# A minibinder against a Flavobacteriaceae RNA polymerase sigma factor

The binder covers a long, mostly helical surface on an RNA polymerase sigma factor from Flavobacteriaceae. This surface runs from a hydrophobic patch near the target's N-terminus, across a stretch rich in lysine and arginine, to the C-terminal helices. Every structure and binding outcome described here is computed, and none is measured.

Target sequence: MQEEELIKKLQHKNGKEEAFRFLVKRYKRPLYALVRKITIDHEDANEVTQLTFIKAFKYIDGFKGNSKIYTWLYTIARREAIQFMHEKAKQRNTSIEELSLTAMEQLKAHSTYYSGDEIQLKLQKAVAMLPQKQREVFNMKYFDNLKYSEISEITGTSEGGLKANYHLAVNNLKANLQLD

Starting binder, 93 residues: GDEEREELLSALQRGEDDPERLEAMFERLVAKMGDSEEDQELRKFFRFAVDGVAEEARQQAKYKATFGDKKNGPEFQEAARVFRRMMRGEDDQ

Binder helix 4 lies on the hydrophobic patch around target Phe20 and Ile54. Helix 3 spans the middle, passing target Arg79 and Lys133, and helix 1 meets target Gln134 and Leu168. Each design makes substitutions in the best binder so far, called the reference, and is compared with it.

## Helix 3 and the turn into helix 4

Q60D replaces binder Gln60, which hydrogen-bonds to target Arg79 and Gln83. The design is predicted to bind more tightly and becomes the reference. Asp60 forms salt bridges with target Arg79 and Lys133, so a negative charge probably suits this basic spot. Nearby, binder Glu55 gains hydrogen bonds to target Ser158, while binder Glu56 loses its bridge to Arg79.

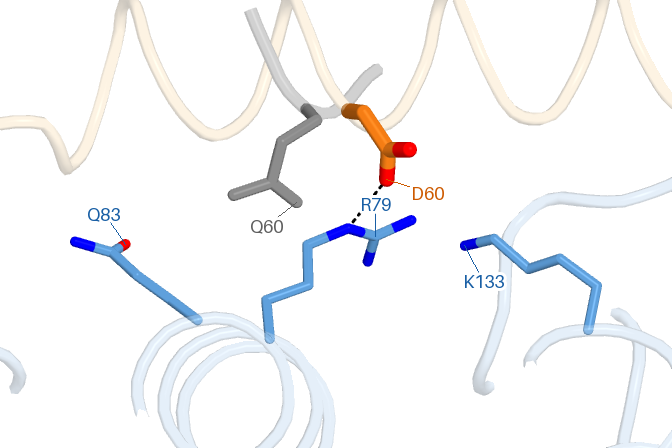
Q60D beside target Arg79, Gln83 and Lys133, with the old side chain gray, the new one orange and target residues blue. Here and below, any dashes link polar atoms that lie close in one sampled model; some don't hold up in repeat predictions, and the text doesn't count them.

The next design combines F67R, D69E and A79G. Binder Phe67 rests against target Tyr59, Trp72 and Ile76, binder Asp69 bonds to target Lys58 and Tyr59, and binder Ala79 touches that same lysine. The result is a large predicted loss. No reliable bound arrangement emerges, so new contacts cannot be read. Arginine may fit the hydrophobic cluster poorly and glycine may loosen helix 4, but neither effect is isolated.

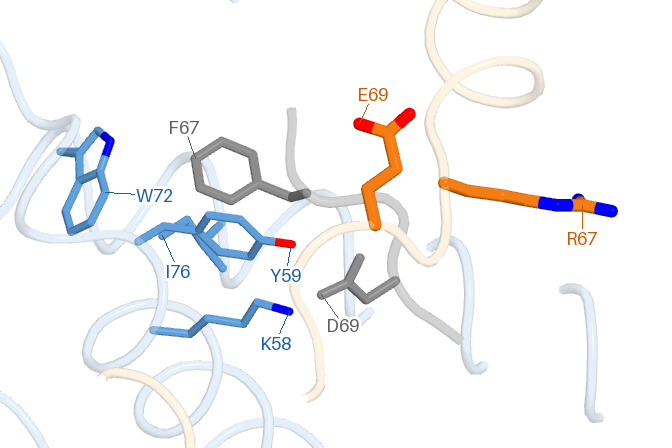
F67R and D69E overlaid on the reference pose, with target Lys58, Tyr59, Trp72 and Ile76.

D69L and E75M replace binder Asp69 and Glu75, both salt-bridged to target Lys58. This design comes out behind in the prediction. Leu69 lies against target Lys58 and Tyr59 and makes a backbone hydrogen bond with Lys55, while binder Met75 only grazes Lys58. Although binder Glu56 regains its bridge to target Arg79, nonpolar contact seems a poor exchange for the charge pairing around Lys58.

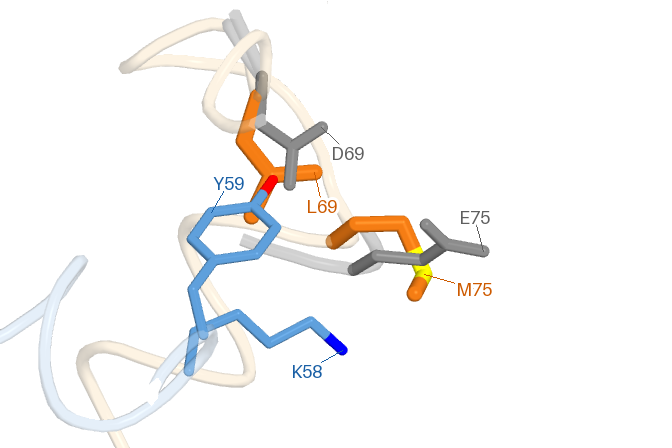
D69L and E75M beside target Lys58 and Tyr59.

R14A, G52F and F67M come together. Binder Arg14 skims target Pro131, binder Gly52 scarcely reaches target Thr157 and Gly161, and binder Phe67 occupies the cluster around target Trp72. The design is a predicted gain, and all three substitutions enter the reference. Phe52 nestles against target Lys133, Thr157, Gly161, Leu162 and Asn165, while binder Ala14 and Met67 keep their predecessors' contacts. Binder Glu56 recovers its bridge to target Arg79, though binder Glu55 loses its bonds to target Ser158 and binder Met86 its packing against target Arg21. The added aromatic surface is a plausible contributor, but cannot be credited alone.

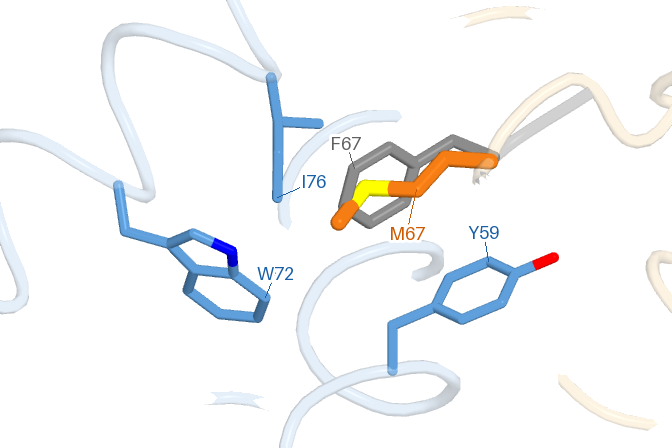
F67M beside target Tyr59, Trp72 and Ile76.

## Contacts with the target's C-terminal helices

F52Y adds a hydroxyl to the binder ring that lies by target Lys133 and Gly161. Predicted binding is about the same, and the reference keeps Phe52. Tyr52 preserves the packing and adds a hydrogen bond to target Lys133, which may do little more than replace bonds to water.

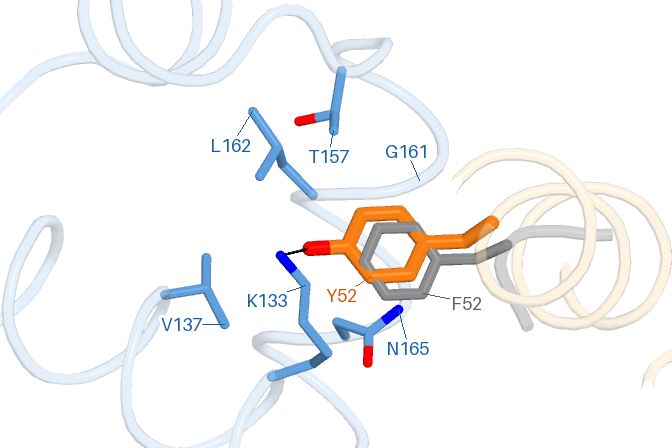
F52Y among target Lys133, Val137, Thr157, Gly161, Leu162 and Asn165.

L12Y, M67Y and R84H alter separate helices. Binder Leu12 contacts target Leu168 and makes a backbone hydrogen bond with Gln134. Binder Met67 sits in the target's Trp72 cluster, and binder Arg84 brushes target Gln50 and Ile54. The design is predicted to bind far more weakly, with no dependable placement on the target. Either tyrosine might crowd a site that accommodates a leaner side chain, but the cause is unresolved.

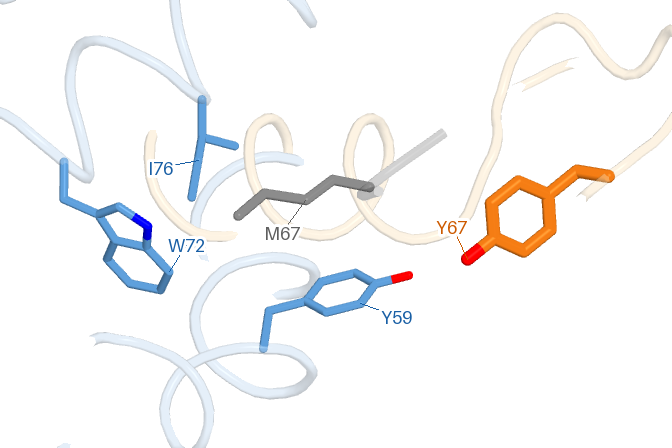
M67Y overlaid on the reference pose, with target Tyr59, Trp72 and Ile76.

Q13M is paired with F52I. Binder Gln13 has backbone hydrogen bonds with target Gln134 and Asn172 and touches Leu168, while binder Phe52 covers the surface around target Gly161. The predicted loss is large. The binder shifts, leaving Met13 faintly touching target Glu97 and Ile52 without a lasting partner. Binder Leu12 loses target Gln134 and Leu168, and binder Phe45 loses target Ala164. Helix 1 appears to come unseated, although either substitution could be responsible.

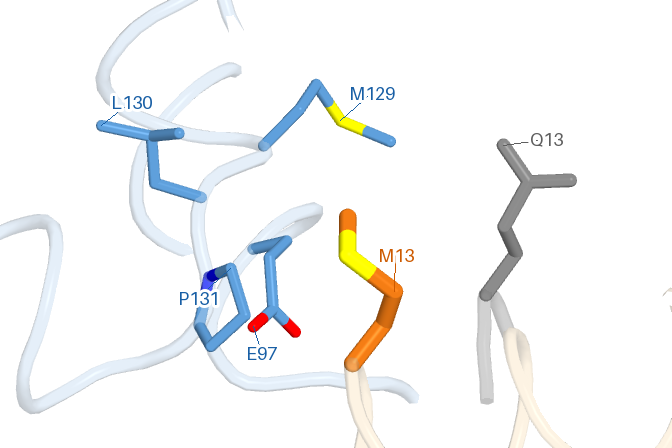
Q13M with the reference binder overlaid on this design's pose, showing target Glu97, Met129, Leu130 and Pro131.

F48D, F52A and D60Q all fall on helix 3. Binder Phe48 leans on target Gly160, binder Phe52 covers the adjoining surface, and binder Asp60 pairs with target Arg79. The design comes out about level in the prediction and is not carried forward. Asp48 still meets Gly160, Ala52 just reaches target Gly161 and Asn165, and Gln60 hydrogen-bonds to Arg79. The contacts do not explain why giving up ring packing and a salt bridge costs so little. Compensation by Asp48 is possible but untested.

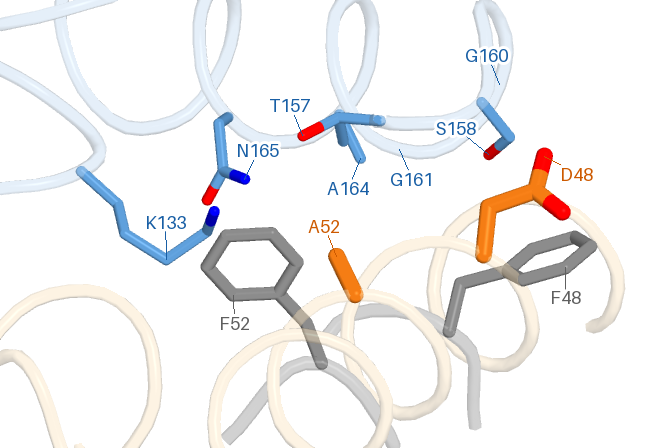
F52A and F48D with target Lys133, Thr157, Ser158, Gly160, Gly161, Ala164 and Asn165.

F52Y now accompanies E75L, changing both the binder ring beside target Lys133 and the glutamate that pairs with target Lys58. The design is predicted to bind more weakly. Tyr52 retains the ring's packing, but Leu75 hardly reaches Lys58. Since F52Y alone makes little difference, the missing salt bridge is the likely cause, consistent with the earlier design containing E75M.

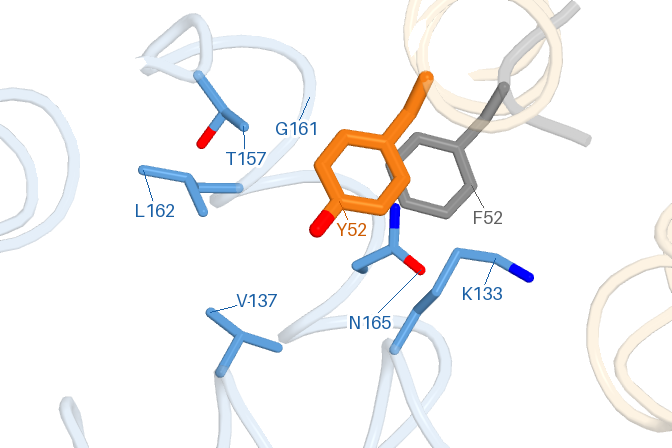
F52Y with target Lys133, Val137, Thr157, Gly161, Leu162 and Asn165.

## The two ends of the interface

F52A and M86Q change the binder ring over target Gly161 and the binder methionine that lies against target Glu17, Phe20 and Phe57. Predicted binding is essentially unchanged, so the reference stands. Ala52 again makes only glancing contact. Gln86 loses target Phe20 but stays against Glu17 and Phe57, hydrogen-bonds to Glu17 and keeps a backbone bond with Arg21. This edge of the patch seems to accept a polar residue, and binder Phe52 again looks dispensable.

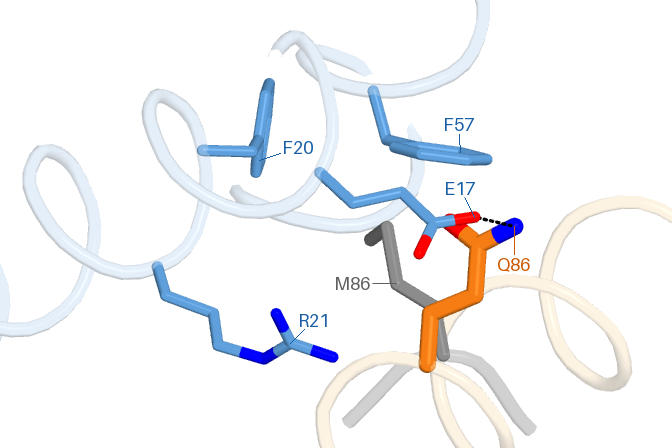
M86Q beside target Glu17, Phe20, Arg21 and Phe57.

L12R replaces the binder leucine that rests on target Leu168 and shares a backbone hydrogen bond with Gln134. The design comes out far behind in the prediction. Arg12 merely grazes Gln134, binder Gln13 loses its bond to target Asn172, and binder Phe45 leaves target Ala164 and His167. The leucine probably supports a shared hydrophobic contact that a long, charged side chain cannot maintain.

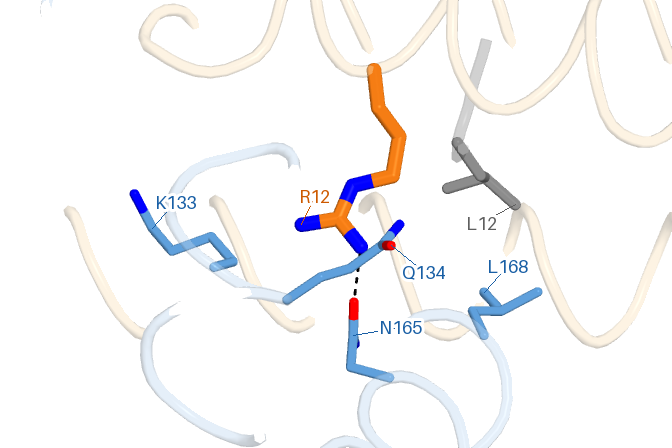
L12R beside target Lys133, Gln134, Asn165 and Leu168.

M67L, A79M and A80R replace the binder methionine in the target's Trp72 cluster and the alanines facing target Lys58 and Ile54, respectively. A large predicted loss follows, and the complex has no well-defined arrangement. Small side chains may let helix 4 approach closely enough to cover the hydrophobic patch, though branched Leu67 could also fit poorly.

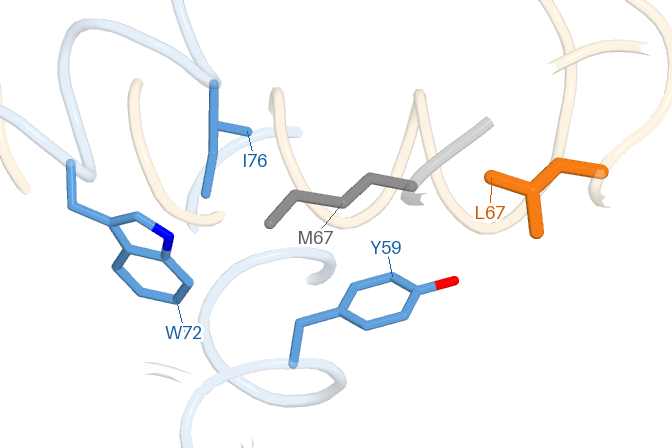
M67L overlaid on the reference pose, with target Tyr59, Trp72 and Ile76.

## The charged middle and its flanks

E56K reverses the charge of binder Glu56, which forms salt bridges with target Arg78, Arg79 and Lys133. The design is predicted to bind much more weakly. Its placement is too uncertain to assign new contacts, but repulsion between the lysine and these basic neighbors is the likely explanation.

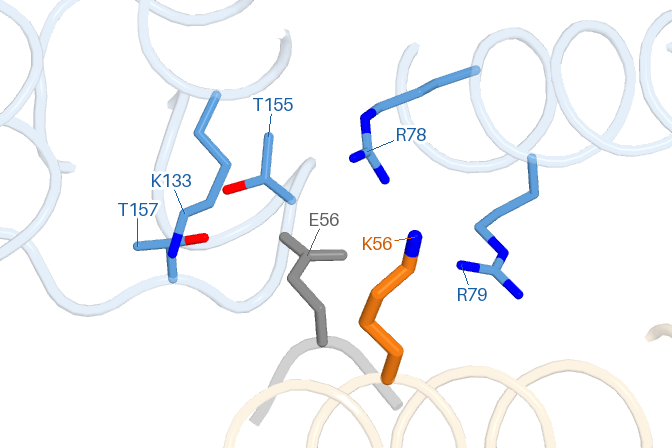
E56K with target Arg78, Arg79, Lys133, Thr155 and Thr157.

E55D shortens binder Glu55, which has no persistent target contact in this reference. The prediction is about even, and Glu55 stays. Asp55 also finds no regular partner, so a change that preserves the charge probably has little to disturb.

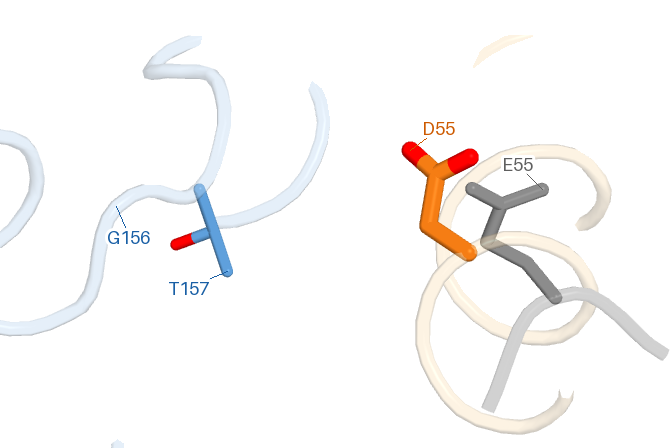
E55D near target Gly156 and Thr157.

Y63F and K71V are made together. Binder Tyr63 lies against target Ile76 and Arg79 and hydrogen-bonds to Glu80. Binder Lys71 pairs with target Glu47 and touches Leu51. The design falls far behind in the prediction, without a trustworthy bound pose. Each substitution removes a polar group that meets a target glutamate, so either or both of those interactions may matter.

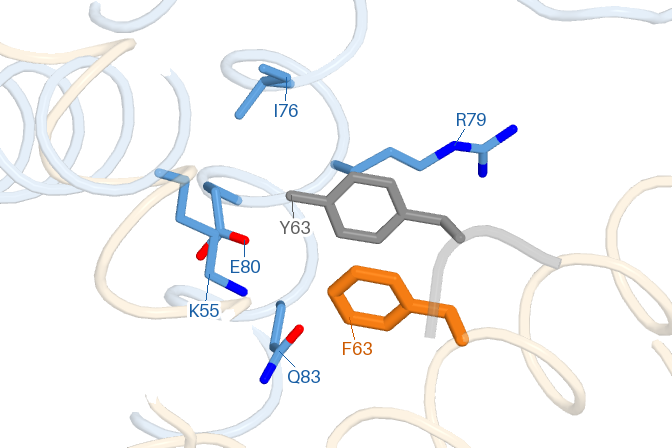
Y63F overlaid on the reference pose, with target Lys55, Ile76, Arg79, Glu80 and Gln83.

L9Y and E56S replace binder Leu9, which only brushes target Leu168, and binder Glu56, the partner of target Arg78, Arg79 and Lys133. The design comes out ahead in the prediction, and both substitutions join the reference. Tyr9 settles against Leu168 and hydrogen-bonds to target Asn171, while Ser56 touches Lys133 without the salt bridges. Fuller contact from helix 1 may contribute, although the effects are not separated. The result also suggests that E56K suffers more from adding a positive charge than from removing a negative one.

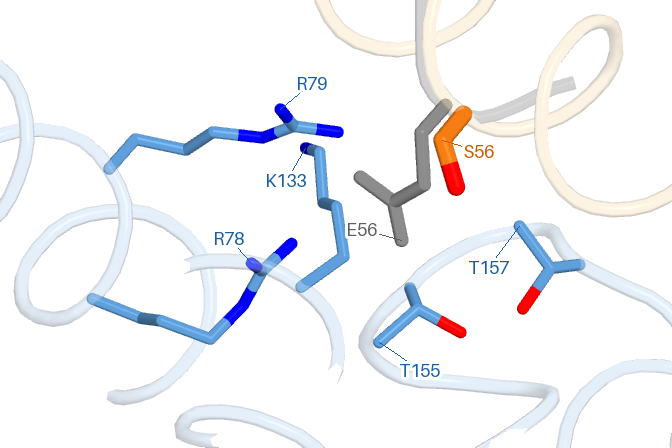
E56S with target Arg78, Arg79, Lys133, Thr155 and Thr157.

## Helix 4 and the adjoining loop

F52W, E75S and F83K form the next design. Binder Phe52 covers the surface around target Gly161, binder Glu75 pairs with target Lys58, and binder Phe83 sits among target Phe20, Val24, Phe53 and Ile54. The predicted loss is large, and no clear binding mode remains. A lysine in that hydrophobic pocket is a likely cause, but the removed acid and bulkier tryptophan may contribute.

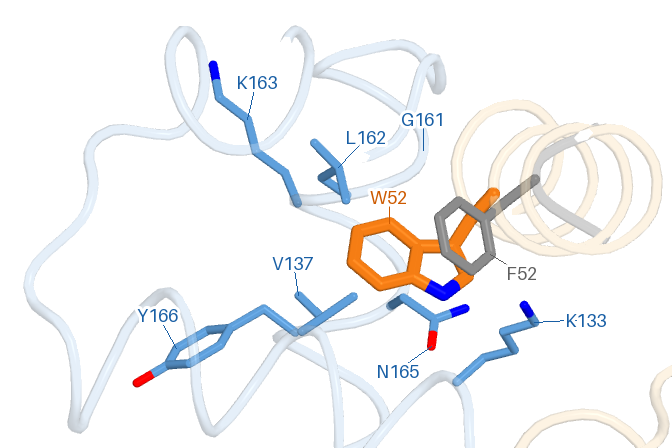
F52W overlaid on the reference pose, with target Lys133, Val137, Gly161, Leu162, Lys163, Asn165 and Tyr166.

M67I, K71M and A80I replace the binder methionine by target Trp72, the lysine paired with target Glu47, and the alanine against target Ile54. This design is predicted to bind far more weakly and cannot be placed reliably. The β-branched isoleucines may crowd their sites, and methionine cannot form the salt bridge, but the individual costs are unknown.

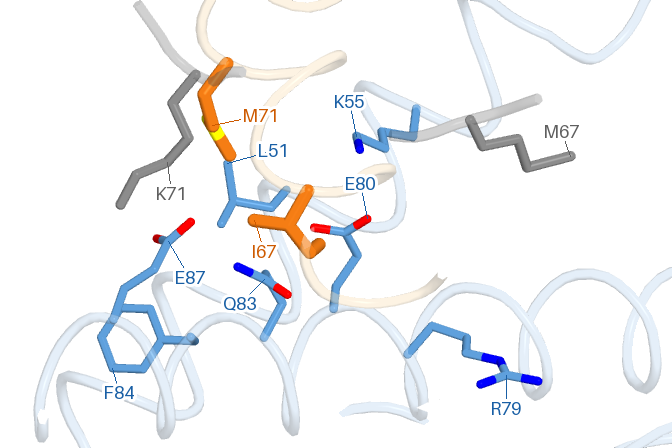
K71M and M67I overlaid on the reference pose, with target Leu51, Lys55, Arg79, Glu80, Gln83, Phe84 and Glu87.

## The whole interface

The best design carries L9Y, R14A, G52F, E56S, Q60D and F67M, and comes out far ahead of the starting binder in the prediction, with a confidently modelled interface.

Final sequence: GDEEREELYSALQAGEDDPERLEAMFERLVAKMGDSEEDQELRKFFRFAVDFVAESARQDAKYKATMGDKKNGPEFQEAARVFRRMMRGEDDQ

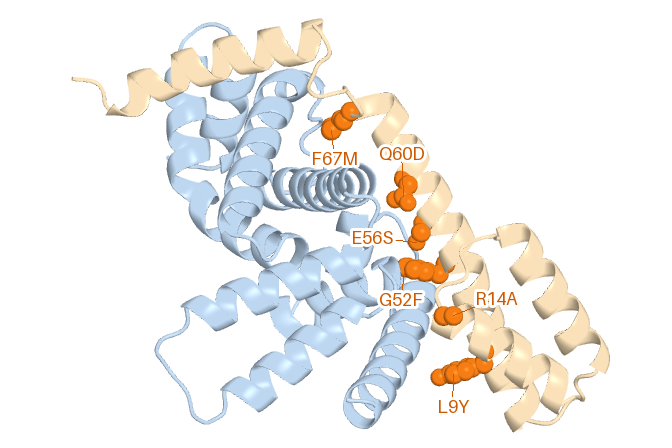
The final complex, with the target pale blue, the binder pale orange and side chains that differ from the start as orange spheres.

Around target Leu168, the predictions favor hydrophobic contact from binder Leu12 and Phe45, supported by Gln13 and Tyr9. Arginine at binder position 12 is strongly disfavored. Near target Arg79 and Lys133, they favor aspartate at binder position 60, though glutamine holds level in one combination. Position 56 accepts glutamate, or serine alongside Tyr9, but not lysine.

Farther along the binder, the favored designs keep Tyr63 and Lys71 facing target glutamates, and Asp69 and Glu75 around target Lys58. They place methionine or phenylalanine at position 67, small alanines at 79 and 80, and Phe83 in the hydrophobic pocket. Designs that strip those polar groups, enlarge the alanines or put a charge in the pocket all show predicted losses, although this evidence comes from combined substitutions.

The predictions leave more freedom at binder position 52, where phenylalanine, tyrosine and, in combinations, alanine perform similarly; isoleucine and tryptophan appear only in designs with large predicted losses. Position 55 takes either acid, and position 86 appears to tolerate glutamine.